Student: What chemical problem does this site on the YgjP-like metallopeptidase domain-containing protein pose?

Tutor: It mixes lysine- and arginine-rich stretches with aromatic patches and exposed backbone. A binder has to accommodate the charges, cover the rings and replace hydrogen bonds to water. All the structures and binding effects we discuss come from computation rather than measurement.

Student: The target sequence is MGNQVRISDSTISYEVVYRNIKYPRLEFKTGELLLVLPKNYENQSNIIEKHKKWIHRRNAEIVAALEEARKKRLELKRTDKEFKQLIQSFVENISEELKIKINNIYYRKMKSKWGSCSSKKNLTINIILKYLPEDMVEYVIFHEMVHLIERKHNEYFWKIISNKFENYSEKEKSLFEYWFLIQEVNEIKPMR

The starting 64-residue minibinder is MIDDELLSDADAAELVDRYLSDEDKAGGEPVRFYDIERELTYKLELDDDGKPVAYRVFNERIFF

Structure prediction before any mutation:
């Protein structure tokens, strides 16, 4: 089934998925446009056409990120043991720096996040961080652990981030680009 | 700098009721989507206790 929408000189492919939900939603899930519909929904083409401006803007961001991503290099020789040791080292150092405690560190393949840190002080690491340069791994760990101090991405949160990472805007932009590079180069399969 | 905005429990419950299937809830990861009615982007997830949590997302390039 060829689902496409034409916007200016571009043609954007999209997938349609039916779920037991009440209302349609649109996702750009890691660079793929996904239209999620209620199971008996019949008017899908109107949704895409009506929201072309949002779709175009989102696609342009992703295309630009993919172009910049091709200039980056992944860490392809790091073992799982080396990766876990790196994570442990950063968690220990950051814990001391911020005067906080992490109870458990979990590793899992995550579809939409670099990691998470729960209110119960459990840190979950996306296994794809293994492919990032060390400075980007440190940034992600620091970002997640600061959420034990401030849950919201407000002015106080970014003040703490910027005290350690003055160039955090560049780090954030690079993470977006690495996200797509990891998928493209490695053809990382969706979670099994 | 525009930060994600935590929504009320009532708003989170409504968004989950409208937009998430049981499969989405069981998936264990946030669902980030564009609400075509409101023309806003949301992030919906469950906290450690399984309670719905929703954010209005302003920066769609962030994966945290």
């Amino acid at each position: 089934m060829g689902n496409q929408v034409r916007i200016s000189d571009s043609t954007i492919s999209y997938e349609v998925v039916y779920r037991n939900i009440k209302y349609p939603r649109l996702e750009f899930k890691t660079g793929e446009l996904l239209l999620v519909l209620p199971k008996n929904y019949e008017n899908q083409s109107n949704i895409i056409e009506k929201h072309k401006k949002w779709i175009h803007r989102r696609n342009a961001e992703i295309v630009a990120a993919l172009e910049e991503a091709r200039k980056k290099r992944l860490e392809l020789k790091r073992t799982d043991k080396e990766f876990k040791q790196l994570i442990q080292s950063f968690v220990e150092n950051i814990s001391e720096e911020l005067k906080i405690k992490i109870n458990n560190i979990y590793y899992r393949k995550m579809k939409s996040k670099w990691g998470s840190c729960s209110s119960k002080k459990n840190l979950t690491i996306n296994i794809i961080l293994k492919y990032l340069p060390e400075d980007m791994v440190e940034y992600v760990i620091f970002h997640e652990m600061v959420h034990l101090i401030e849950r919201k991405h407000n002015e106080y949160f970014w003040k703490i981030i910027s005290n350690k990472f003055e160039n955090y805007s560049e780090k954030e932009k690079s993470l977006f680009e690495y996200w797509f590079l990891i998928q493209e180069v490695n053809e990382i399969k969706p979670m099994r | 700098m525009i930060d994600d905005e935590l929504l009320s429990d009532a708003d989170a419950a409504e968004l989950v009721d409208r937009y998430l299937s049981d499969e989405d809830k069981a998936g264990g990861e946030p669902v980030r989507f564009y609400d075509i009615e409101r023309e806003l982007t949301y992030k919906l997830e469950l906290d450690d206790d399984g309670k719905p949590v929703a954010y209005r997302v302003f920066n769609e390039r962030i994966f945290f």

After Asp48Glu, how well does it bind?

Tutor: Probably about as well as before. Asp48 only grazes target Ser118, Ser119 and Lys120. The longer glutamate hydrogen-bonds to Ser119 without evident benefit, so the start remains the parent, our running best.

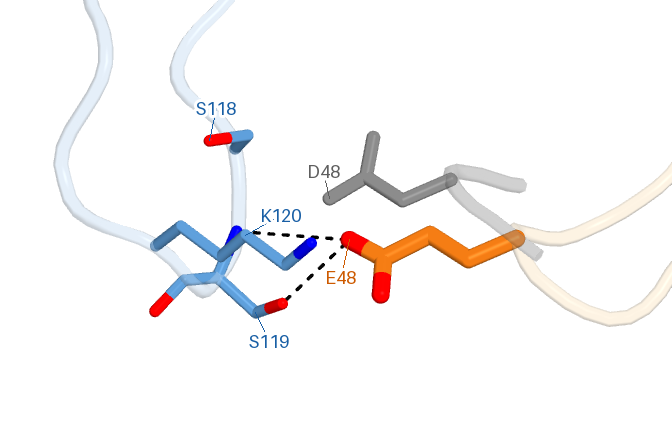
Asp48Glu beside target Ser118, Ser119 and Lys120, with the old side chain gray, the new one orange and target residues blue. The close-ups each come from a single predicted structure, whose polar contacts are dashed; the discussion ignores those that don't recur across predictions.

Student: How does Met1Arg compare with the parent?

Tutor: It probably outperforms it, and becomes the parent. Like methionine, arginine lies against target Trp158 and Tyr168, but its backbone also bonds to that of target Glu155. Binder Asp3 and Asp4 gain hydrogen bonds to target His153, suggesting a better-seated N-terminus.

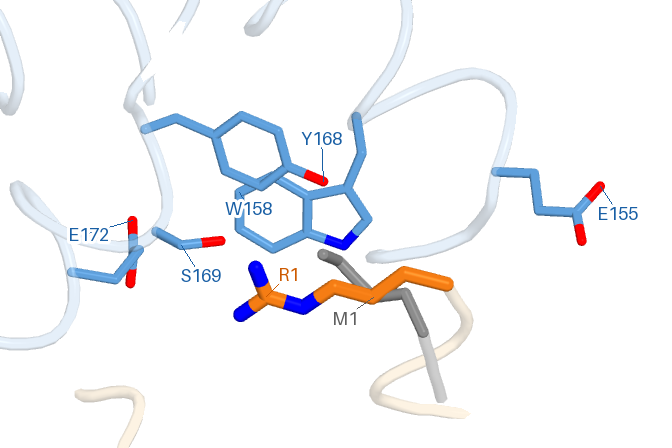
Met1Arg near target Glu155, Trp158 and Tyr168.

Student: Does Gly27Asp improve affinity?

Tutor: No, predicted affinity is steady, and the parent stays. Glycine has no lasting contact, whereas aspartate forms a salt bridge with target Lys111. Binder Gly28 loses its hydrogen bond to target Arg108, perhaps offsetting that.

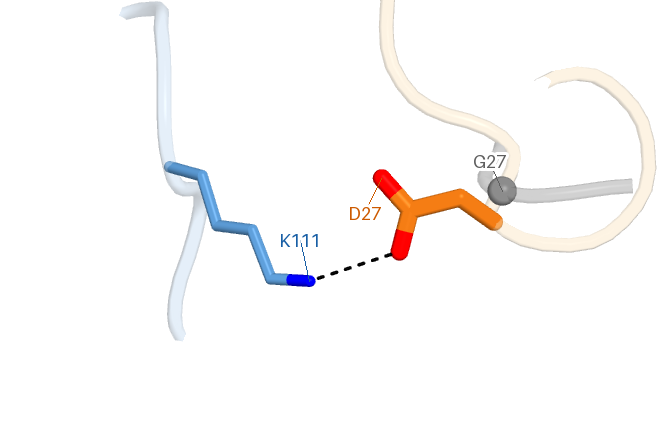
Gly27Asp beside target Lys111.

Student: Would you expect Tyr42Phe to destabilise the complex?

Tutor: No, stability likely stays the same. Neither ring at this strand position steadily touches the target, so the hydroxyl seems to matter little. We keep tyrosine.

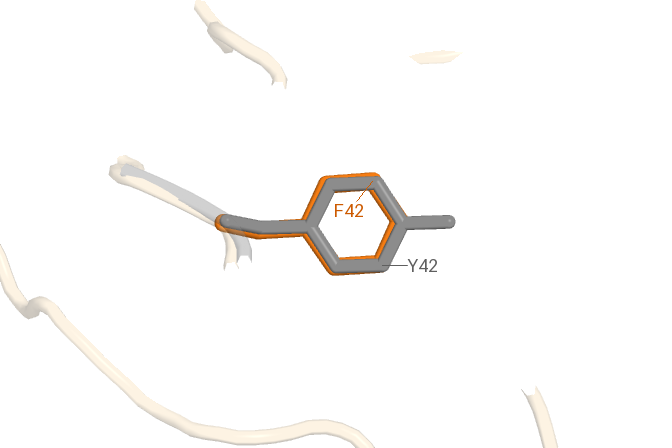
Tyr42Phe, with no target residue close enough to draw.

Student: Does Leu6Trp/Phe33His hurt or help?

Tutor: It is predicted to hurt badly, and is dropped. Position 6 still rests on target Lys152 and position 33 on target Arg25, yet binder Arg1 and Asp3 lose their backbone bonds to the target. Added bulk or a more polar ring could be responsible, but neither mutation is tested alone.

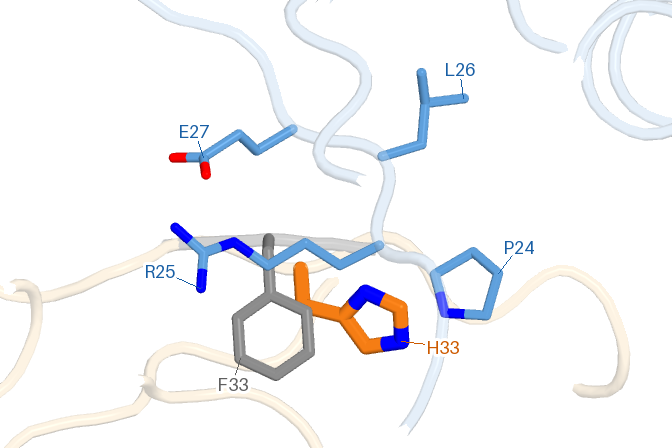
Phe33His near target Pro24, Arg25, Leu26 and Glu27.

Student: Is the Arg32Asn design predicted to bind more strongly?

Tutor: No, it appears to bind more weakly, so arginine stays. From its strand, Arg32 hydrogen-bonds to the backbone of target Ser112. Asparagine, presumably too short for that, merely brushes target Glu27. Binder Arg1, Asp3 and Gly28 also lose backbone bonds.

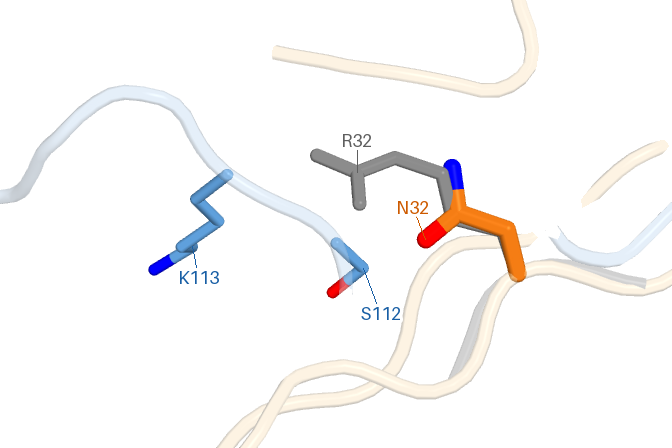
Arg32Asn near target Ser112 and Lys113.

Student: How well does the binder do after Asp4Glu/Phe63Ile?

Tutor: Probably about as well as the parent, which we retain. Glu4 still engages target His153, though no longer its backbone. Phe63 nestles against target Lys29, Phe176, Trp179 and Phe180 and pairs with the backbone of target Trp114, while isoleucine just skims target Ser112. The contacts don't explain why those losses cost so little.

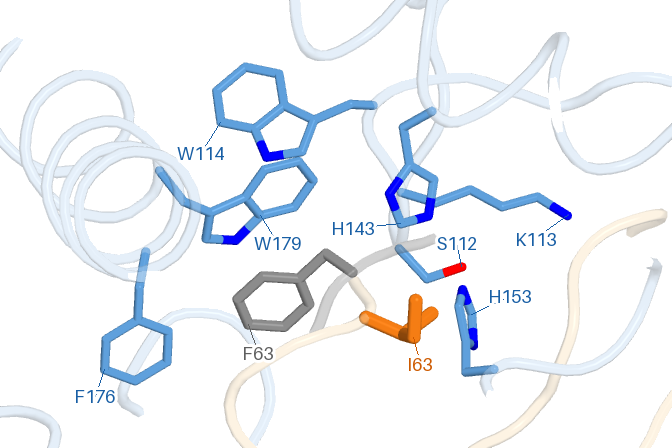
Phe63Ile near target Ser112, Trp114, Phe176 and Trp179.

Student: Evaluate Arg1Met/Asp4Glu against the parent.

Tutor: It probably matches the parent, and doesn't replace it. Met1 gives up arginine's contacts with target Glu155, Trp158 and Tyr168, while Glu4 stays on target His153. Given arginine's earlier advantage, glutamate might compensate, but the contacts don't show how.

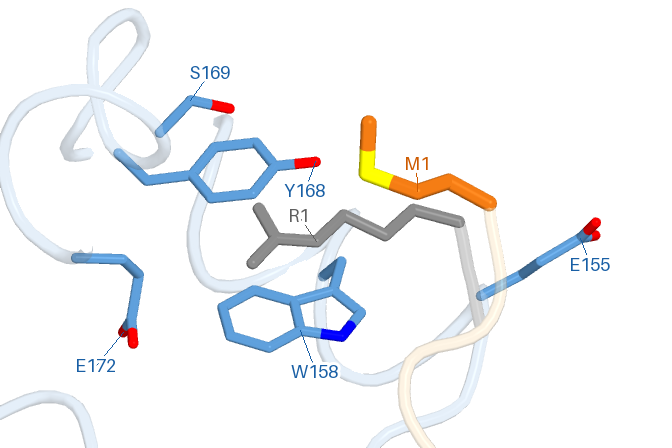
Arg1Met near target Glu155, Trp158 and Tyr168.

Student: Does Phe63Ile alone improve affinity?

Tutor: No, modelled affinity holds level, so the parent stands. Here isoleucine loses target Lys29 and Phe180 but keeps Phe176, Trp179 and the backbone bond to Trp114. This loop position apparently needs no aromatic ring.

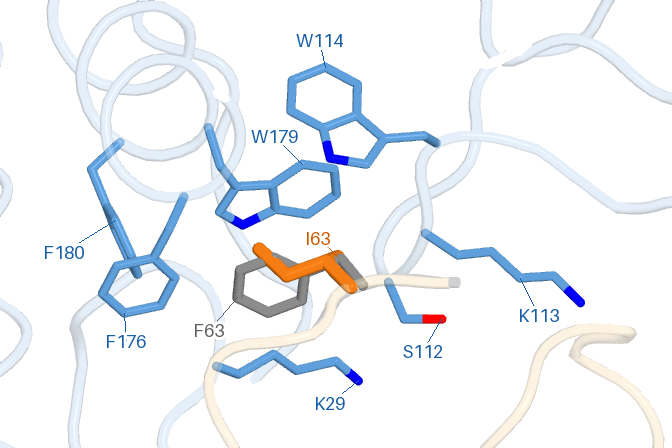
Phe63Ile among target Lys113, Trp114, Phe176 and Trp179.

Student: Would Asp3Ser/Leu20Arg destabilise the complex?

Tutor: Yes, that is likely, and we leave both behind. Asp3 hydrogen-bonds to target Trp158 and pairs backbones with target His153, whereas serine makes only glancing contact. Binder Arg1 also loses target Glu155 and Trp158. Loop residue 20 is peripheral in either form, though it could share the blame.

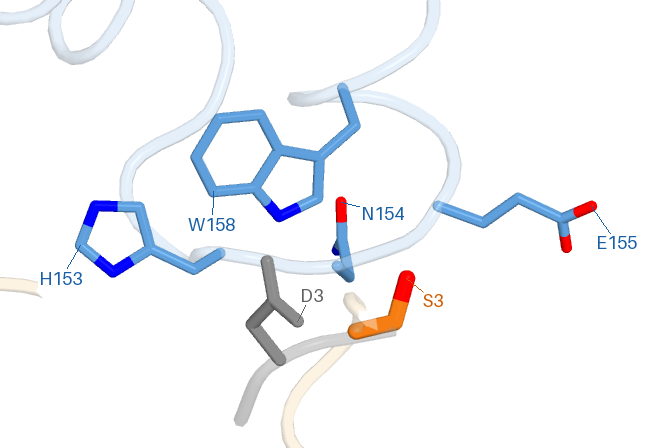
Asp3Ser near target His153, Asn154, Glu155 and Trp158.

Student: Say whether Val31Arg/Glu45Leu hurts or helps.

Tutor: It hurts greatly in the prediction, so the parent is unchanged. Valine hardly reaches target Arg25 and Glu27; arginine forms a salt bridge with Glu27 but approaches the positive Arg25. Leu45 loses glutamate's faint contact with target Lys113, and binder Arg1 loses contacts too. Repulsion may contribute, but these strand mutations aren't separated.

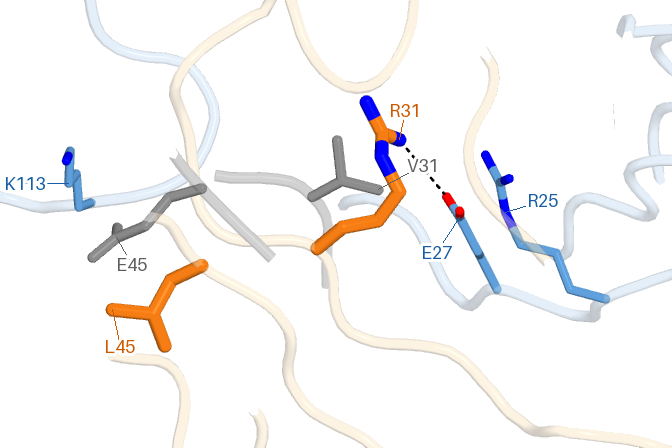
Val31Arg/Glu45Leu with target Arg25, Glu27 and Lys113.

Student: Is Ile36Met predicted to bind more strongly?

Tutor: No, it appears comparable, and isn't kept. In its loop, isoleucine sits against target Pro24, Leu26, Ile47 and His51. Methionine adds target Arg25 and Leu35, but ordering its flexible chain may cancel the gain.

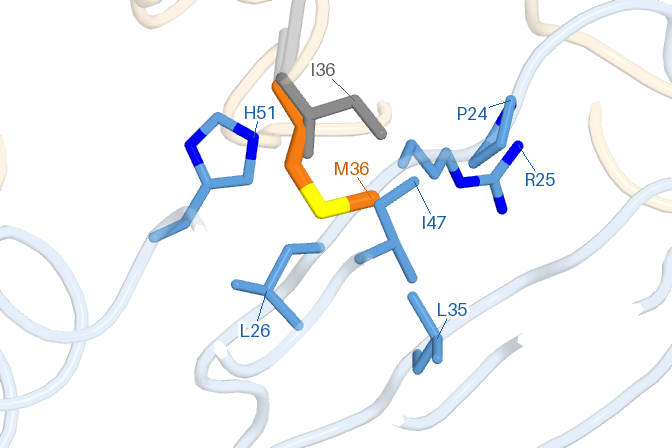
Ile36Met among target Pro24, Leu26, Leu35, Ile47 and His51.

Student: How is binding after Asp3Ser by itself?

Tutor: Probably weaker than before, so aspartate stays. Serine still hydrogen-bonds to target His153, but the backbone pairing and the bond to target Trp158 disappear. Binder Arg1 also leaves target Glu155, Trp158 and Tyr168. The carboxylate plausibly anchors this end by accepting a hydrogen bond from the indole.

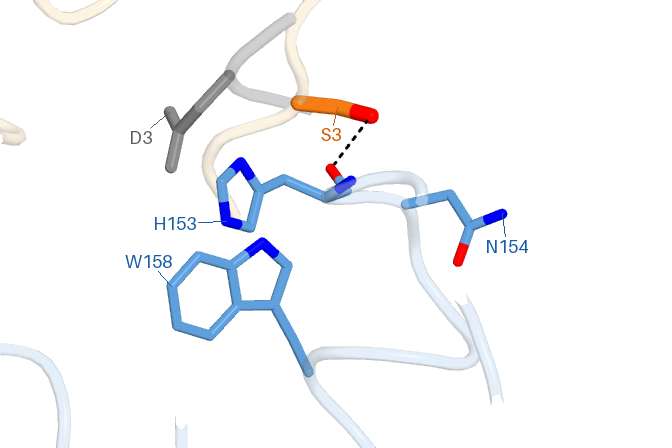
Asp3Ser beside target His153, Asn154 and Trp158.

Student: How does Phe33Met/Phe63Leu compare with the parent?

Tutor: It probably outperforms it, and both mutations carry forward. Methionine takes the ring's place against target Arg25. Leucine keeps target Trp179 and the backbone bond to Trp114, shedding the other packing, while binder Ile62 gains target His153. The aliphatic chains may fit more easily, but credit belongs to the pair.

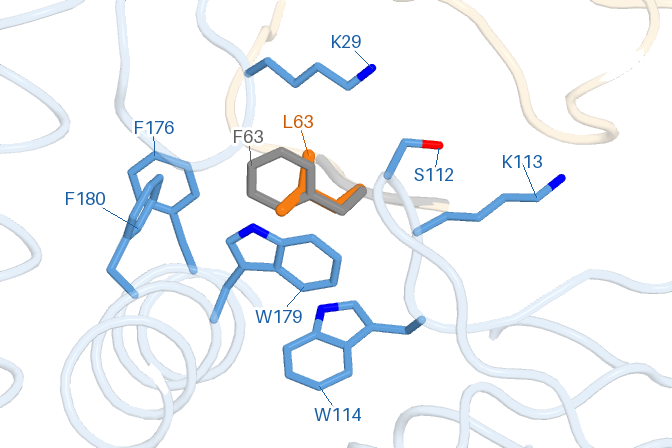
Phe63Leu near target Trp114, Phe176 and Trp179.

Student: Does Ser21Ala improve affinity?

Tutor: No, computed affinity drops sharply, and we keep serine. It only skirts target Arg19, Asn20 and Ile21, and alanine has no lasting contact. Yet the binder shifts position, and its Arg1 and Asp3 lose backbone bonds. The hydroxyl may support the binder's own loop; direct contacts don't explain such a loss.

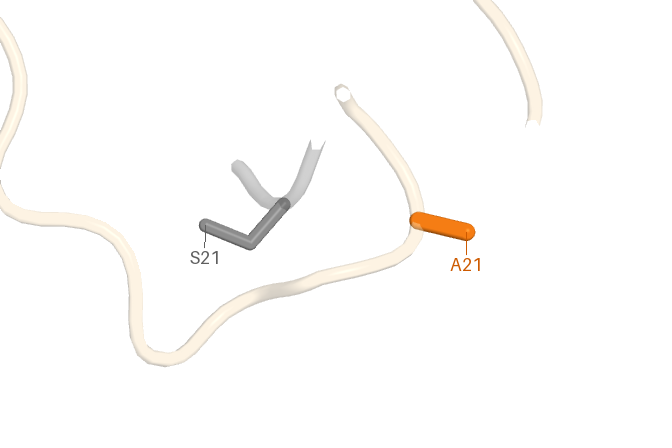
Ser21Ala, with the old binder laid onto the new pose and no target residue close enough to draw.

Student: Would you expect Ile36Pro to destabilise the complex?

Tutor: No, the complex is likely stabilised, and this design becomes the parent. Proline loses target Leu26 but retains Pro24, Ile47 and His51, including the hydrogen bond to that histidine. Binder Tyr34 gains a bond to it as well. Proline's ring may hold the loop in a suitable shape.

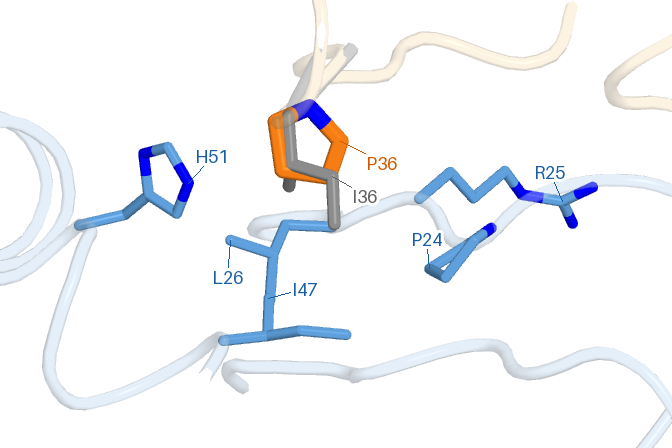
Ile36Pro among target Pro24, Leu26, Ile47 and His51.

Student: Which design is best overall?

Tutor: Met1Arg/Phe33Met/Ile36Pro/Phe63Leu, predicted to bind far better than the start, with a confidently modelled interface.

Its sequence is RIDDELLSDADAAELVDRYLSDEDKAGGEPVRMYDPERELTYKLELDDDGKPVAYRVFNERILF

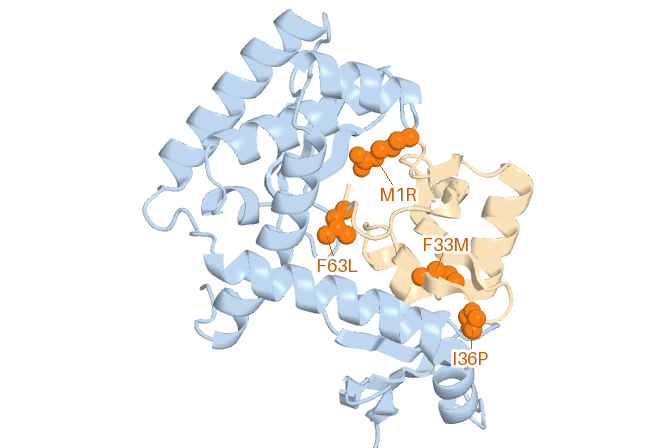
The final complex, with the target pale blue, the binder pale orange and side chains that differ from the start as orange spheres.

Student: What does this target want from a binder?

Tutor: The predictions favor an N-terminus fastened along target His153, Glu155 and Trp158, with aspartate at binder position 3 and, less certainly, arginine at 1. They also favor serine at 21, a long hydrogen-bond donor at 32, compact proline at 36, and methionine at 33 together with leucine at 63.

Other modelled anchors go untested. Binder Asp17, Asp24 and Glu60 meet positive target side chains, binder Tyr34 covers target Leu26, His51 and Trp54, and binder Phe64 lies against target Trp114, Val140 and Leu175.

The predictions argue against trimming the polar side chains at 3, 21 and 32, and against Leu6Trp/Phe33His and Val31Arg/Glu45Leu. Extra polar contacts at 27 or 48 bring no clear gain, so the favored designs preserve backbone hydrogen bonds and refine the nonpolar fit around them.